# Fitting a nanobody to a DinB family protein: a worked interface

The target is a DinB family protein from Chitinophagaceae; the stretch used here may be one domain of it. The binder is a nanobody, a single antibody domain that reaches its target mostly through three loops, CDR1, CDR2 and CDR3. Structures and binding outcomes alike are computed here, never measured.

Target sequence: MRGGSRTFKHQKREPMNLDAYFQQLDQQEAEALQLADQLPPDLPAPAEGRWSPLQELEHICLTEALVRKVLRHPSDKRAGVPELFGNQRLEKLVVAGRKSPIEAPEYLHPKGRLATAADFGHCFRAQRAELKEDLGSGRILPDDRTHPHPVLGELTIADWLYFLVQHTQRHLVSLRESLQTATSS

Starting nanobody: QVQLVETGGGLVQAGGSLRLSCAASGNTFSIYGMGWYRQAPGKQRELVAAIIIPDITYYADSVQGRFTISRDNAKNAVYLQMNSLTPEDTAVYFCNAVEAPRGGASGYKKYWGQGTQVTVSS

Modelled complex:
């Protein structure tokens, strides 16, 4: 068996396949932009204490911008392993558990800076392009350094990158539900 | 338990500057962020500035470019430099510290100082 073929090349040297991650970013970006374009422009919050779809889109941008700042910040802390959580566990905690009562911190609350879905599109495309540039240039290197997440504890750089996409996915699920409700008559 | 002590408030003329300081003491191991809120008479308390781990800052729109938050990690202290003050900045300023959720806790725990008065005269 050339079983070594699937395990040779020191395949555990890198915690993350960047080409696959870039494809995930592109696919999710296309989903987010399509969904934003389909939402009625003045759709209100679905309930008291909840965000409108446009506010939720702004929150996505605010959160991804914050995560990028975390990823660019230096850290001397190391996990010794490439992932403390991994993509599947983060999906379960963030997307599958999206009805958790933990509220976003106030600095991630929408402030009404997006007036339209097109404003979201401009912000989101620009931020995703900046993230890909940081990864491609090595300004963000997915090694075993860690930064603390306020809810999840210490995350490696790869864990933070997975959190970014899973957090956005959680909100895309919510926005799709809002679209379905708005198109029922 | 965390205790917060603010200093640096007072009376200043419009266009002037003040520097607020806040020191945290007690069990500070889990403090994720610190910041400043303010409350004017008859208004709700609003977030002014925050600094969170690793050193990410946030500013309310009304103070962006005029106020600067900083911290001293060794002292668990936070500072707010307030420049170009206007009468609309008059308020009681509260230091805030936020403890990250631990051990299955579902939310952040917030600690507050007693507040320091800032009065900006025209």
């Amino acid at each position: 068996m050339r079983g070594g073929s699937r395990t040779f090349k020191h395949q555990k040297r890198e915690p993350m396949n960047l080409d696959a991650y870039f494809q995930q970013l592109d696919q999710q970006e296309a989903e987010a932009l399509q969904l934003a374009d389909q939402l009625p422009p003045d759709l209100p919050a679905p309930a008291e204490g909840r965000w409108s779809p446009l506010q939720e889109l702004e929150h996505i941008c605010l959160t991804e911008a914050l995560v990028r700042k975390v990823l660019r910040h230096p850290s001397d802390k190391r996990a010794g392993v490439p992932e403390l959580f991994g993509n599947q566990r983060l999906e379960k905690l963030v997307v599958a558990g999206r009805k958790s009562p933990i509220e976003a911190p106030e600095y991630l609350h929408p402030k009404g800076r997006l007036a339209t879905a097109a404003d979201f599109g401009h912000c989101f495309r620009a931020q995703r392009a900046e993230l890909k540039e940081d990864l491609g240039s090595g300004r963000i290197l997915p090694d075993d350094r860690t930064h603390p997440h306020p809810v999840l504890g210490e995350l490696t750089i790869a864990d933070w990158l997975y959190f970014l996409v899973q957090h956005t996915q959680r909100h895309l699920v919510s926005l799709r539900e809002s679209l379905q409700t708005a198109t029922s008559s | 338990q965390v205790q917060l002590v603010e200093t640096g408030g007072g009376l200043v003329q419009a266009g002037g500057s003040l520097r607020l300081s806040c020191a945290a003491s007690g069990n500070t191991f889990s403090i994720y962020g610190m910041g400043w809120y303010r409350q004017a008479p008859g208004k709700q308390r609003e977030l002014v500035a925050a600094i969170i781990i690793p050193d990410i800052t946030y500013y309310a729109d009304s103070v962006q470019g005029r106020f600067t938050i900083s911290r001293d990690n060794a002292k668990n202290a936070v500072y707010l430099q307030m420049n170009s003050l206007t009468p609309e900045d008059t308020a009681v300023y509260f230091c805030n510290a936020v403890e990250a959720p631990r051990g299955g806790a579902s939310g952040y725990k917030k600690y507050w100082g007693q507040g320091t008065q800032v009065t900006v005269s025209s």

Residues are numbered sequentially along each chain as shown, not by an antibody numbering scheme.

In the starting model, CDR2 does much of the work. The binder's Ile52 and Ile56 rest on the target's helices, around Leu66, Lys69, Val70 and Tyr107, while Ile53 touches Pro148 and Pro54 touches His73. Tyr58, at the end of the loop, lies against Tyr107. CDR1 adds Tyr32 and CDR3 adds Ala100 and Tyr108, all three meeting the target's Pro150, with Pro101 on the neighboring Val151. The framework helps too: Tyr37 hydrogen-bonds to Glu106, Leu47 sits against the same residue, and Asp61 forms a salt bridge with Arg113.

Each variant below changes one residue of the parent sequence, which is the best-predicted design up to that point. A swap that is kept becomes part of the parent for the next question.

## CDR2 over the helices and the histidines

What happens to binding if we go with tyrosine 58 to phenylalanine? It improves, according to the prediction, and the swap is kept. In the starting nanobody, Tyr58 touches the target's Tyr107. Phe58 keeps that contact and also reaches Leu66, on a neighboring part of the helical surface. Nearby, the backbone of the binder's Pro54 gains a hydrogen bond to His73. The two side chains differ only by a hydroxyl group, so a likely reason is that a purely nonpolar ring is better suited to this greasy patch.

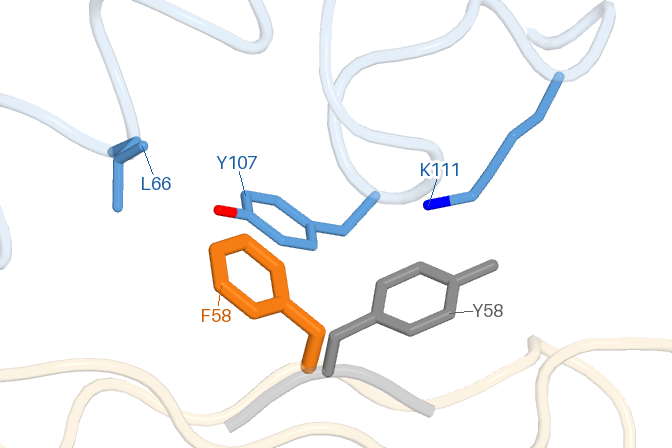
Tyrosine 58 to phenylalanine, with the old side chain in gray, the new one in orange, and the target's Leu66, Tyr107 and Lys111 in blue. The close-ups each come from a single predicted structure, whose polar contacts are dashed; the description keeps to bonds found in a majority of the models.

Is the effect of phenylalanine 58 to serine on affinity positive, negative, or null? Negative, and by a large margin in the prediction, so Phe58 stays. Serine is small and polar. It still touches Tyr107 but no longer reaches Leu66, and the hydrogen bond from Pro54's backbone to His73 disappears as well. The binder's Ala50 moves into contact with Tyr107, which evidently doesn't make up the difference. The probable cause is the loss of a broad nonpolar surface where the target offers a leucine and a tyrosine.

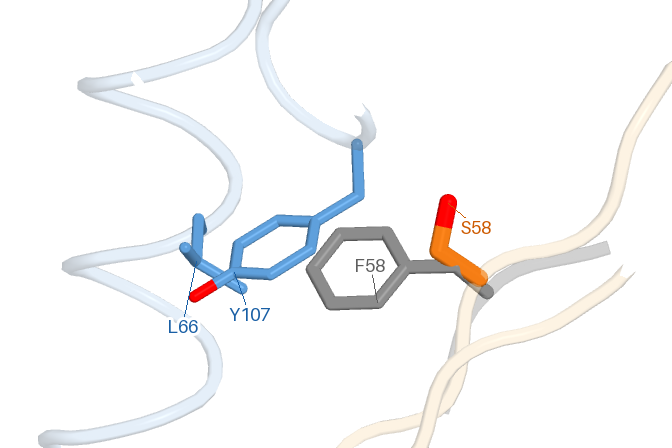
Phenylalanine 58 to serine, shown with the target's Leu66 and Tyr107.

Tell me whether aspartate 55 to phenylalanine affects how the binder binds the target. It seems to: binding is predicted to weaken, and the parent sequence keeps its aspartate. Asp55 sits near the tip of CDR2 and has only a marginal contact with the target's His73. Phe55 makes fuller contact with that histidine, yet the neighboring Pro54 loses its backbone hydrogen bond to the same residue. One new contact arrives as another interaction leaves, and the model favors the original arrangement. A plausible reading is that the bulky ring disturbs the tip of the loop, though the contacts alone don't prove it.

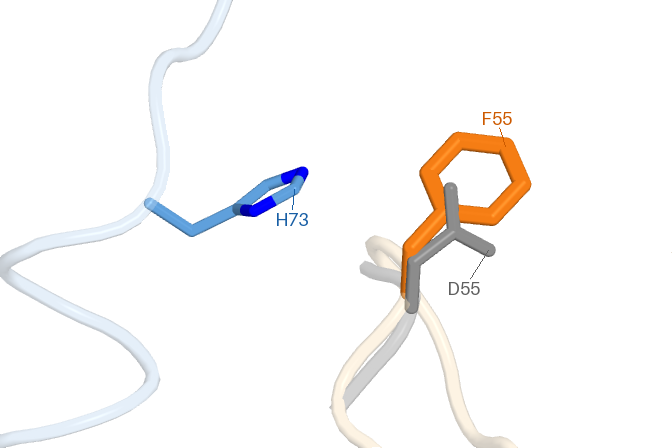
Aspartate 55 to phenylalanine, shown with the target's His73.

Is binding to the target worse or better with proline 54 to histidine? Better, the model predicts, and His54 joins Phe58 in the parent sequence. Pro54 touches only His73, and hydrogen-bonds to it through its backbone. His54 spreads across Val70, His73 and His147, with hydrogen bonds to both histidines. Other contacts shift too: Tyr32 reaches Pro148, Ile53 reaches Val70 and Tyr108 reaches Val151, while Ala100 lets go of Pro150. The gain probably owes something to a larger side chain that can both cover a nonpolar surface and hydrogen-bond, which proline's cannot.

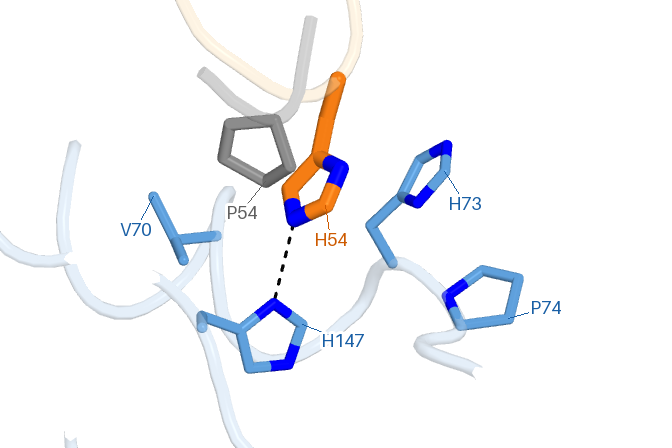
Proline 54 to histidine, shown with the target's Val70, His73, Pro74 and His147.

What happens to binding if we go with histidine 54 to tyrosine? Nothing much; it is predicted to stay roughly unchanged, and His54 is retained. Tyr54 covers the same three target residues, Val70, His73 and His147. It keeps a hydrogen bond to His147 but not the one to His73, and over in CDR3 Tyr108 loses its contact with Pro150. Tyrosine is also an aromatic residue with a polar group, which may be why it serves about as well here.

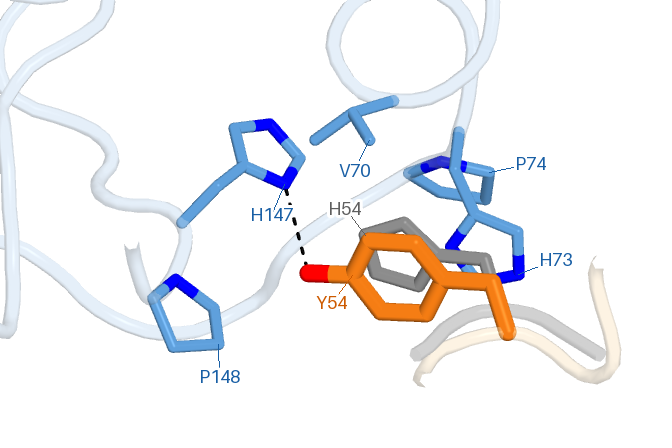
Histidine 54 to tyrosine, shown with the target's Val70, His73, Pro74, His147 and Pro148.

## The CDR3 tip and the edge of CDR2

Is the effect of tyrosine 108 to isoleucine on affinity positive, negative, or null? Null, as far as the prediction can tell, and the tyrosine remains. Tyr108 lies late in CDR3, against the target's Pro150 and Val151. Ile108 is smaller and holds on to Val151 alone. Losing the proline contact carries no visible cost, which suggests that this side chain contributes little that isoleucine can't replace.

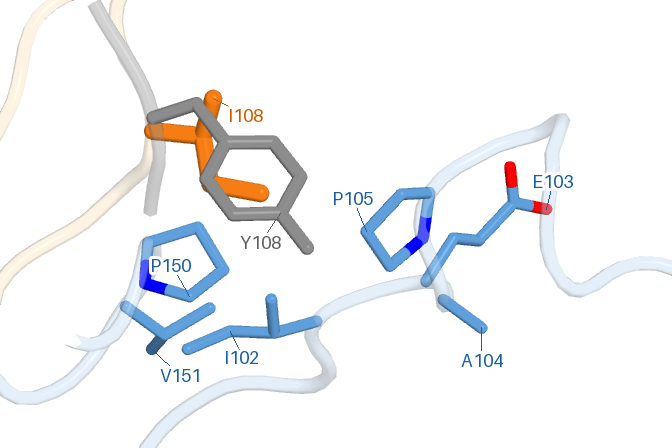
Tyrosine 108 to isoleucine, shown with the target's Ile102, Glu103, Ala104, Pro105, Pro150 and Val151.

Tell me whether tyrosine 59 to glutamate affects how the binder binds the target. It doesn't appear to; predicted binding is about the same, and Tyr59 stays. This residue is next door to Phe58, but it meets the target through its backbone, which hydrogen-bonds to Lys111. With Glu59 that bond is gone and no steady contact replaces it. A negative side chain near a lysine might look promising, but no salt bridge forms in the model. The backbone bond therefore seems to count for little.

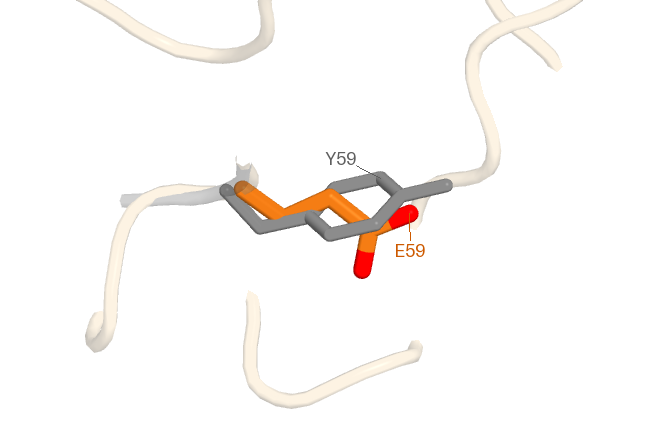
Tyrosine 59 to glutamate, with no target residue close enough to be drawn.

Is binding to the target worse or better with serine 106 to proline? Better, by prediction, and Pro106 is carried forward alongside Phe58 and His54. Ser106 sits in CDR3 without a steady target contact. Pro106 lies against Val151 and Leu152, in a loop of the target. Around it, Pro101 also touches Leu152, and the backbone of Gly107 hydrogen-bonds with the backbone of Val151. The likely advantage is that a small polar side chain gives way to a nonpolar one beside two nonpolar residues; how much the neighboring changes add can't be separated out.

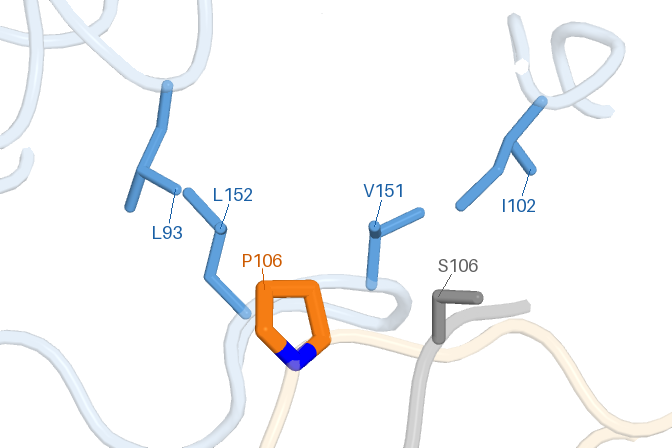
Serine 106 to proline, shown with the target's Leu93, Ile102, Val151 and Leu152.

What happens to binding if we go with glycine 107 to proline? Binding gets weaker in the prediction, so the glycine stays. Gly107 has no side chain to offer, but its backbone is paired with that of Val151. Pro107 loses this hydrogen bond and finds no steady contact of its own. The damage spreads: Pro101 comes away from Leu152 and Gly153, and Pro106 comes away from Leu152. Proline's backbone is stiffer and less able to hydrogen-bond than glycine's, which probably explains why a residue that fits at 106 does not fit one step later.

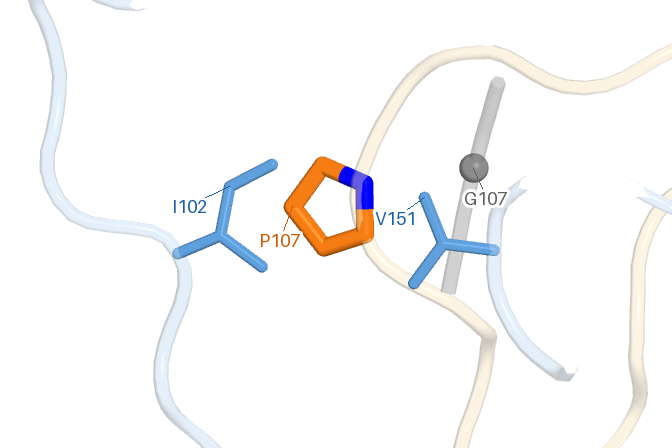
Glycine 107 to proline, shown with the target's Ile102 and Val151.

## Back across CDR2

Is the effect of isoleucine 53 to valine on affinity positive, negative, or null? Null in the prediction, and Ile53 is kept. In the parent sequence, Ile53 bridges Val70 on a helix and Pro148 on a strand. The slightly shorter Val53 keeps Pro148 and gives up Val70, and the neighboring His54 loses its hydrogen bond to His73. Neither loss shows up in the outcome. Valine is still nonpolar and branched, so it may preserve enough of the fit.

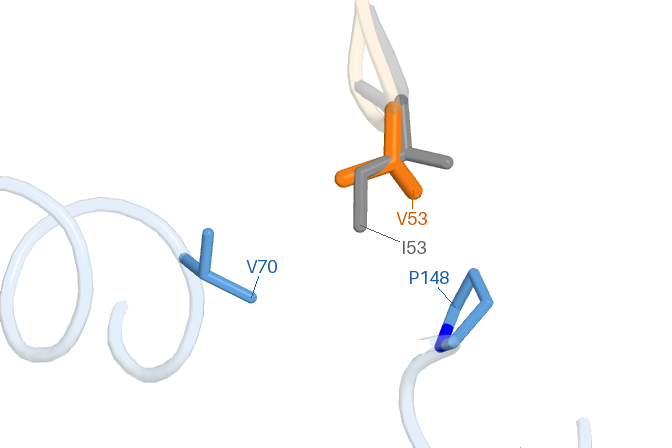
Isoleucine 53 to valine, shown with the target's Val70 and Pro148.

Tell me whether tyrosine 59 to histidine affects how the binder binds the target. It doesn't appear to, with the model placing it level with the parent sequence, which is left as it is. The backbone hydrogen bond to Lys111 is lost again, and His59 makes only a fleeting contact with that lysine. Glutamate gave the same result at this position, so side chains of quite different charge and shape all seem to be tolerated here.

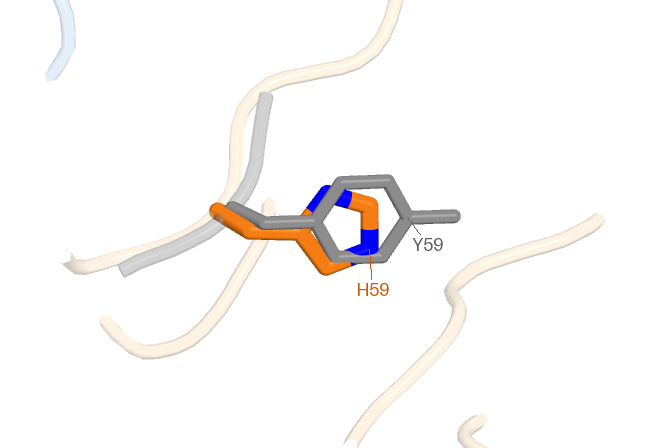
Tyrosine 59 to histidine, with no target residue close enough to be drawn.

## CDR3 and CDR1 around the proline-rich loop

Is binding to the target worse or better with tyrosine 108 to glutamate? Neither; it is predicted to be unchanged, and Tyr108 stays. By now Tyr108 touches Ile102, Pro105, Pro150 and Val151, a wider footprint than it had at the start. Glu108 keeps only Val151. Two neighbors pick up contacts, Ala100 with Pro150 and Pro106 with Leu93, and these may offset part of the loss. With isoleucine also neutral here, the position appears permissive, even to a charge.

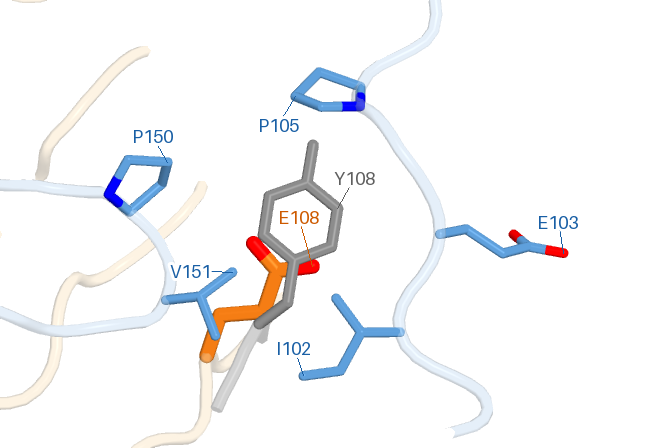
Tyrosine 108 to glutamate, shown with the target's Ile102, Glu103, Pro105, Pro150 and Val151.

What happens to binding if we go with tyrosine 32 to aspartate? It is predicted to weaken, and the tyrosine is retained. Tyr32, in CDR1, lies along three consecutive target residues, Pro148, His149 and Pro150. Asp32 reaches only Pro148. A short, charged side chain can't cover a surface flanked by prolines as a broad aromatic ring does, and this is the probable reason for the drop.

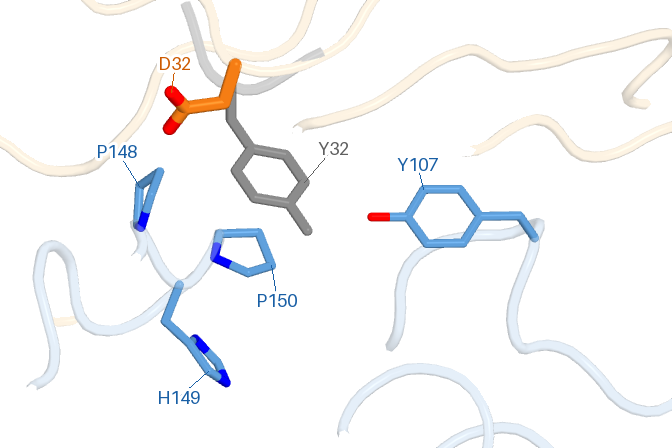
Tyrosine 32 to aspartate, shown with the target's Tyr107, Pro148, His149 and Pro150.

Is the effect of alanine 105 to arginine on affinity positive, negative, or null? Null, the prediction says, and Ala105 remains. Although it is next to Pro106 in CDR3, Ala105 has no steady contact with the target, and neither does the much longer, positively charged Arg105. With nothing touched before or after, an unchanged outcome is what one would expect.

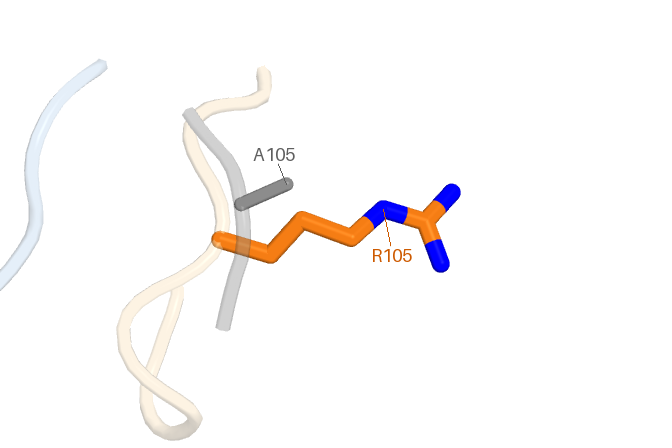
Alanine 105 to arginine, with no target residue close enough to be drawn.

## The helical patch once more

Tell me whether phenylalanine 58 to leucine affects how the binder binds the target. It seems to: binding is predicted to weaken, and Phe58 stays. Leu58 still touches Tyr107 but loses Leu66, and the nearby Asp61 gives up its salt bridge with Lys111. Leucine is nonpolar, so greasiness alone doesn't appear to be enough at this position. The flat, wide ring of phenylalanine probably matters as well, though the lost salt bridge may share the blame.

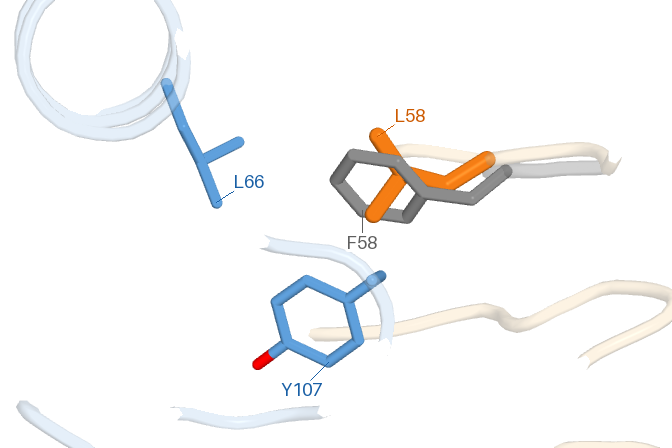
Phenylalanine 58 to leucine, shown with the target's Leu66 and Tyr107.

## The finished interface

The best design overall is the parent sequence as it now stands, the starting nanobody with Phe58, His54 and Pro106. It is predicted to bind far better than the start, and the model is confident about how it sits.

Final nanobody: QVQLVETGGGLVQAGGSLRLSCAASGNTFSIYGMGWYRQAPGKQRELVAAIIIHDITFYADSVQGRFTISRDNAKNAVYLQMNSLTPEDTAVYFCNAVEAPRGGAPGYKKYWGQGTQVTVSS

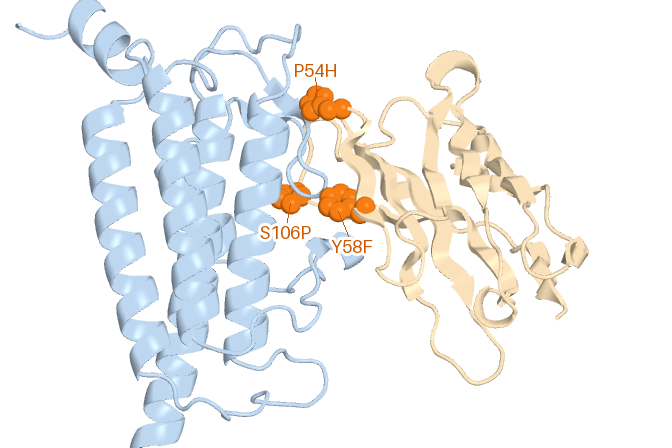
The whole final complex, with the target in pale blue, the binder in pale orange, and the side chains that differ from the start as orange spheres.

## What this target wants from a binder

The predictions favor a nonpolar aromatic residue at position 58, facing the target's Leu66 and Tyr107. Phenylalanine does better than tyrosine, leucine falls short, and small, polar serine is far worse.

At position 54, they favor a sizable side chain that can cover Val70 and also hydrogen-bond among His73 and His147. Histidine and tyrosine appear about equal. Next to it, position 55 is better left as aspartate than filled with phenylalanine. Position 53 accepts either isoleucine or valine.

In CDR3, they favor proline at 106, against Val151 and Leu152, followed by glycine at 107, whose backbone can pair with Val151. Proline at 107 is best avoided. In CDR1, tyrosine at 32 suits the stretch from Pro148 to Pro150, and aspartate there is predicted to cost affinity.

Positions 59, 105 and 108 look tolerant of the swaps tried, so they offer room for change but little sign of gain. A contact in the model is not always worth much: Tyr108 can lose several without a predicted penalty, while Phe58 can't give up its fit so cheaply.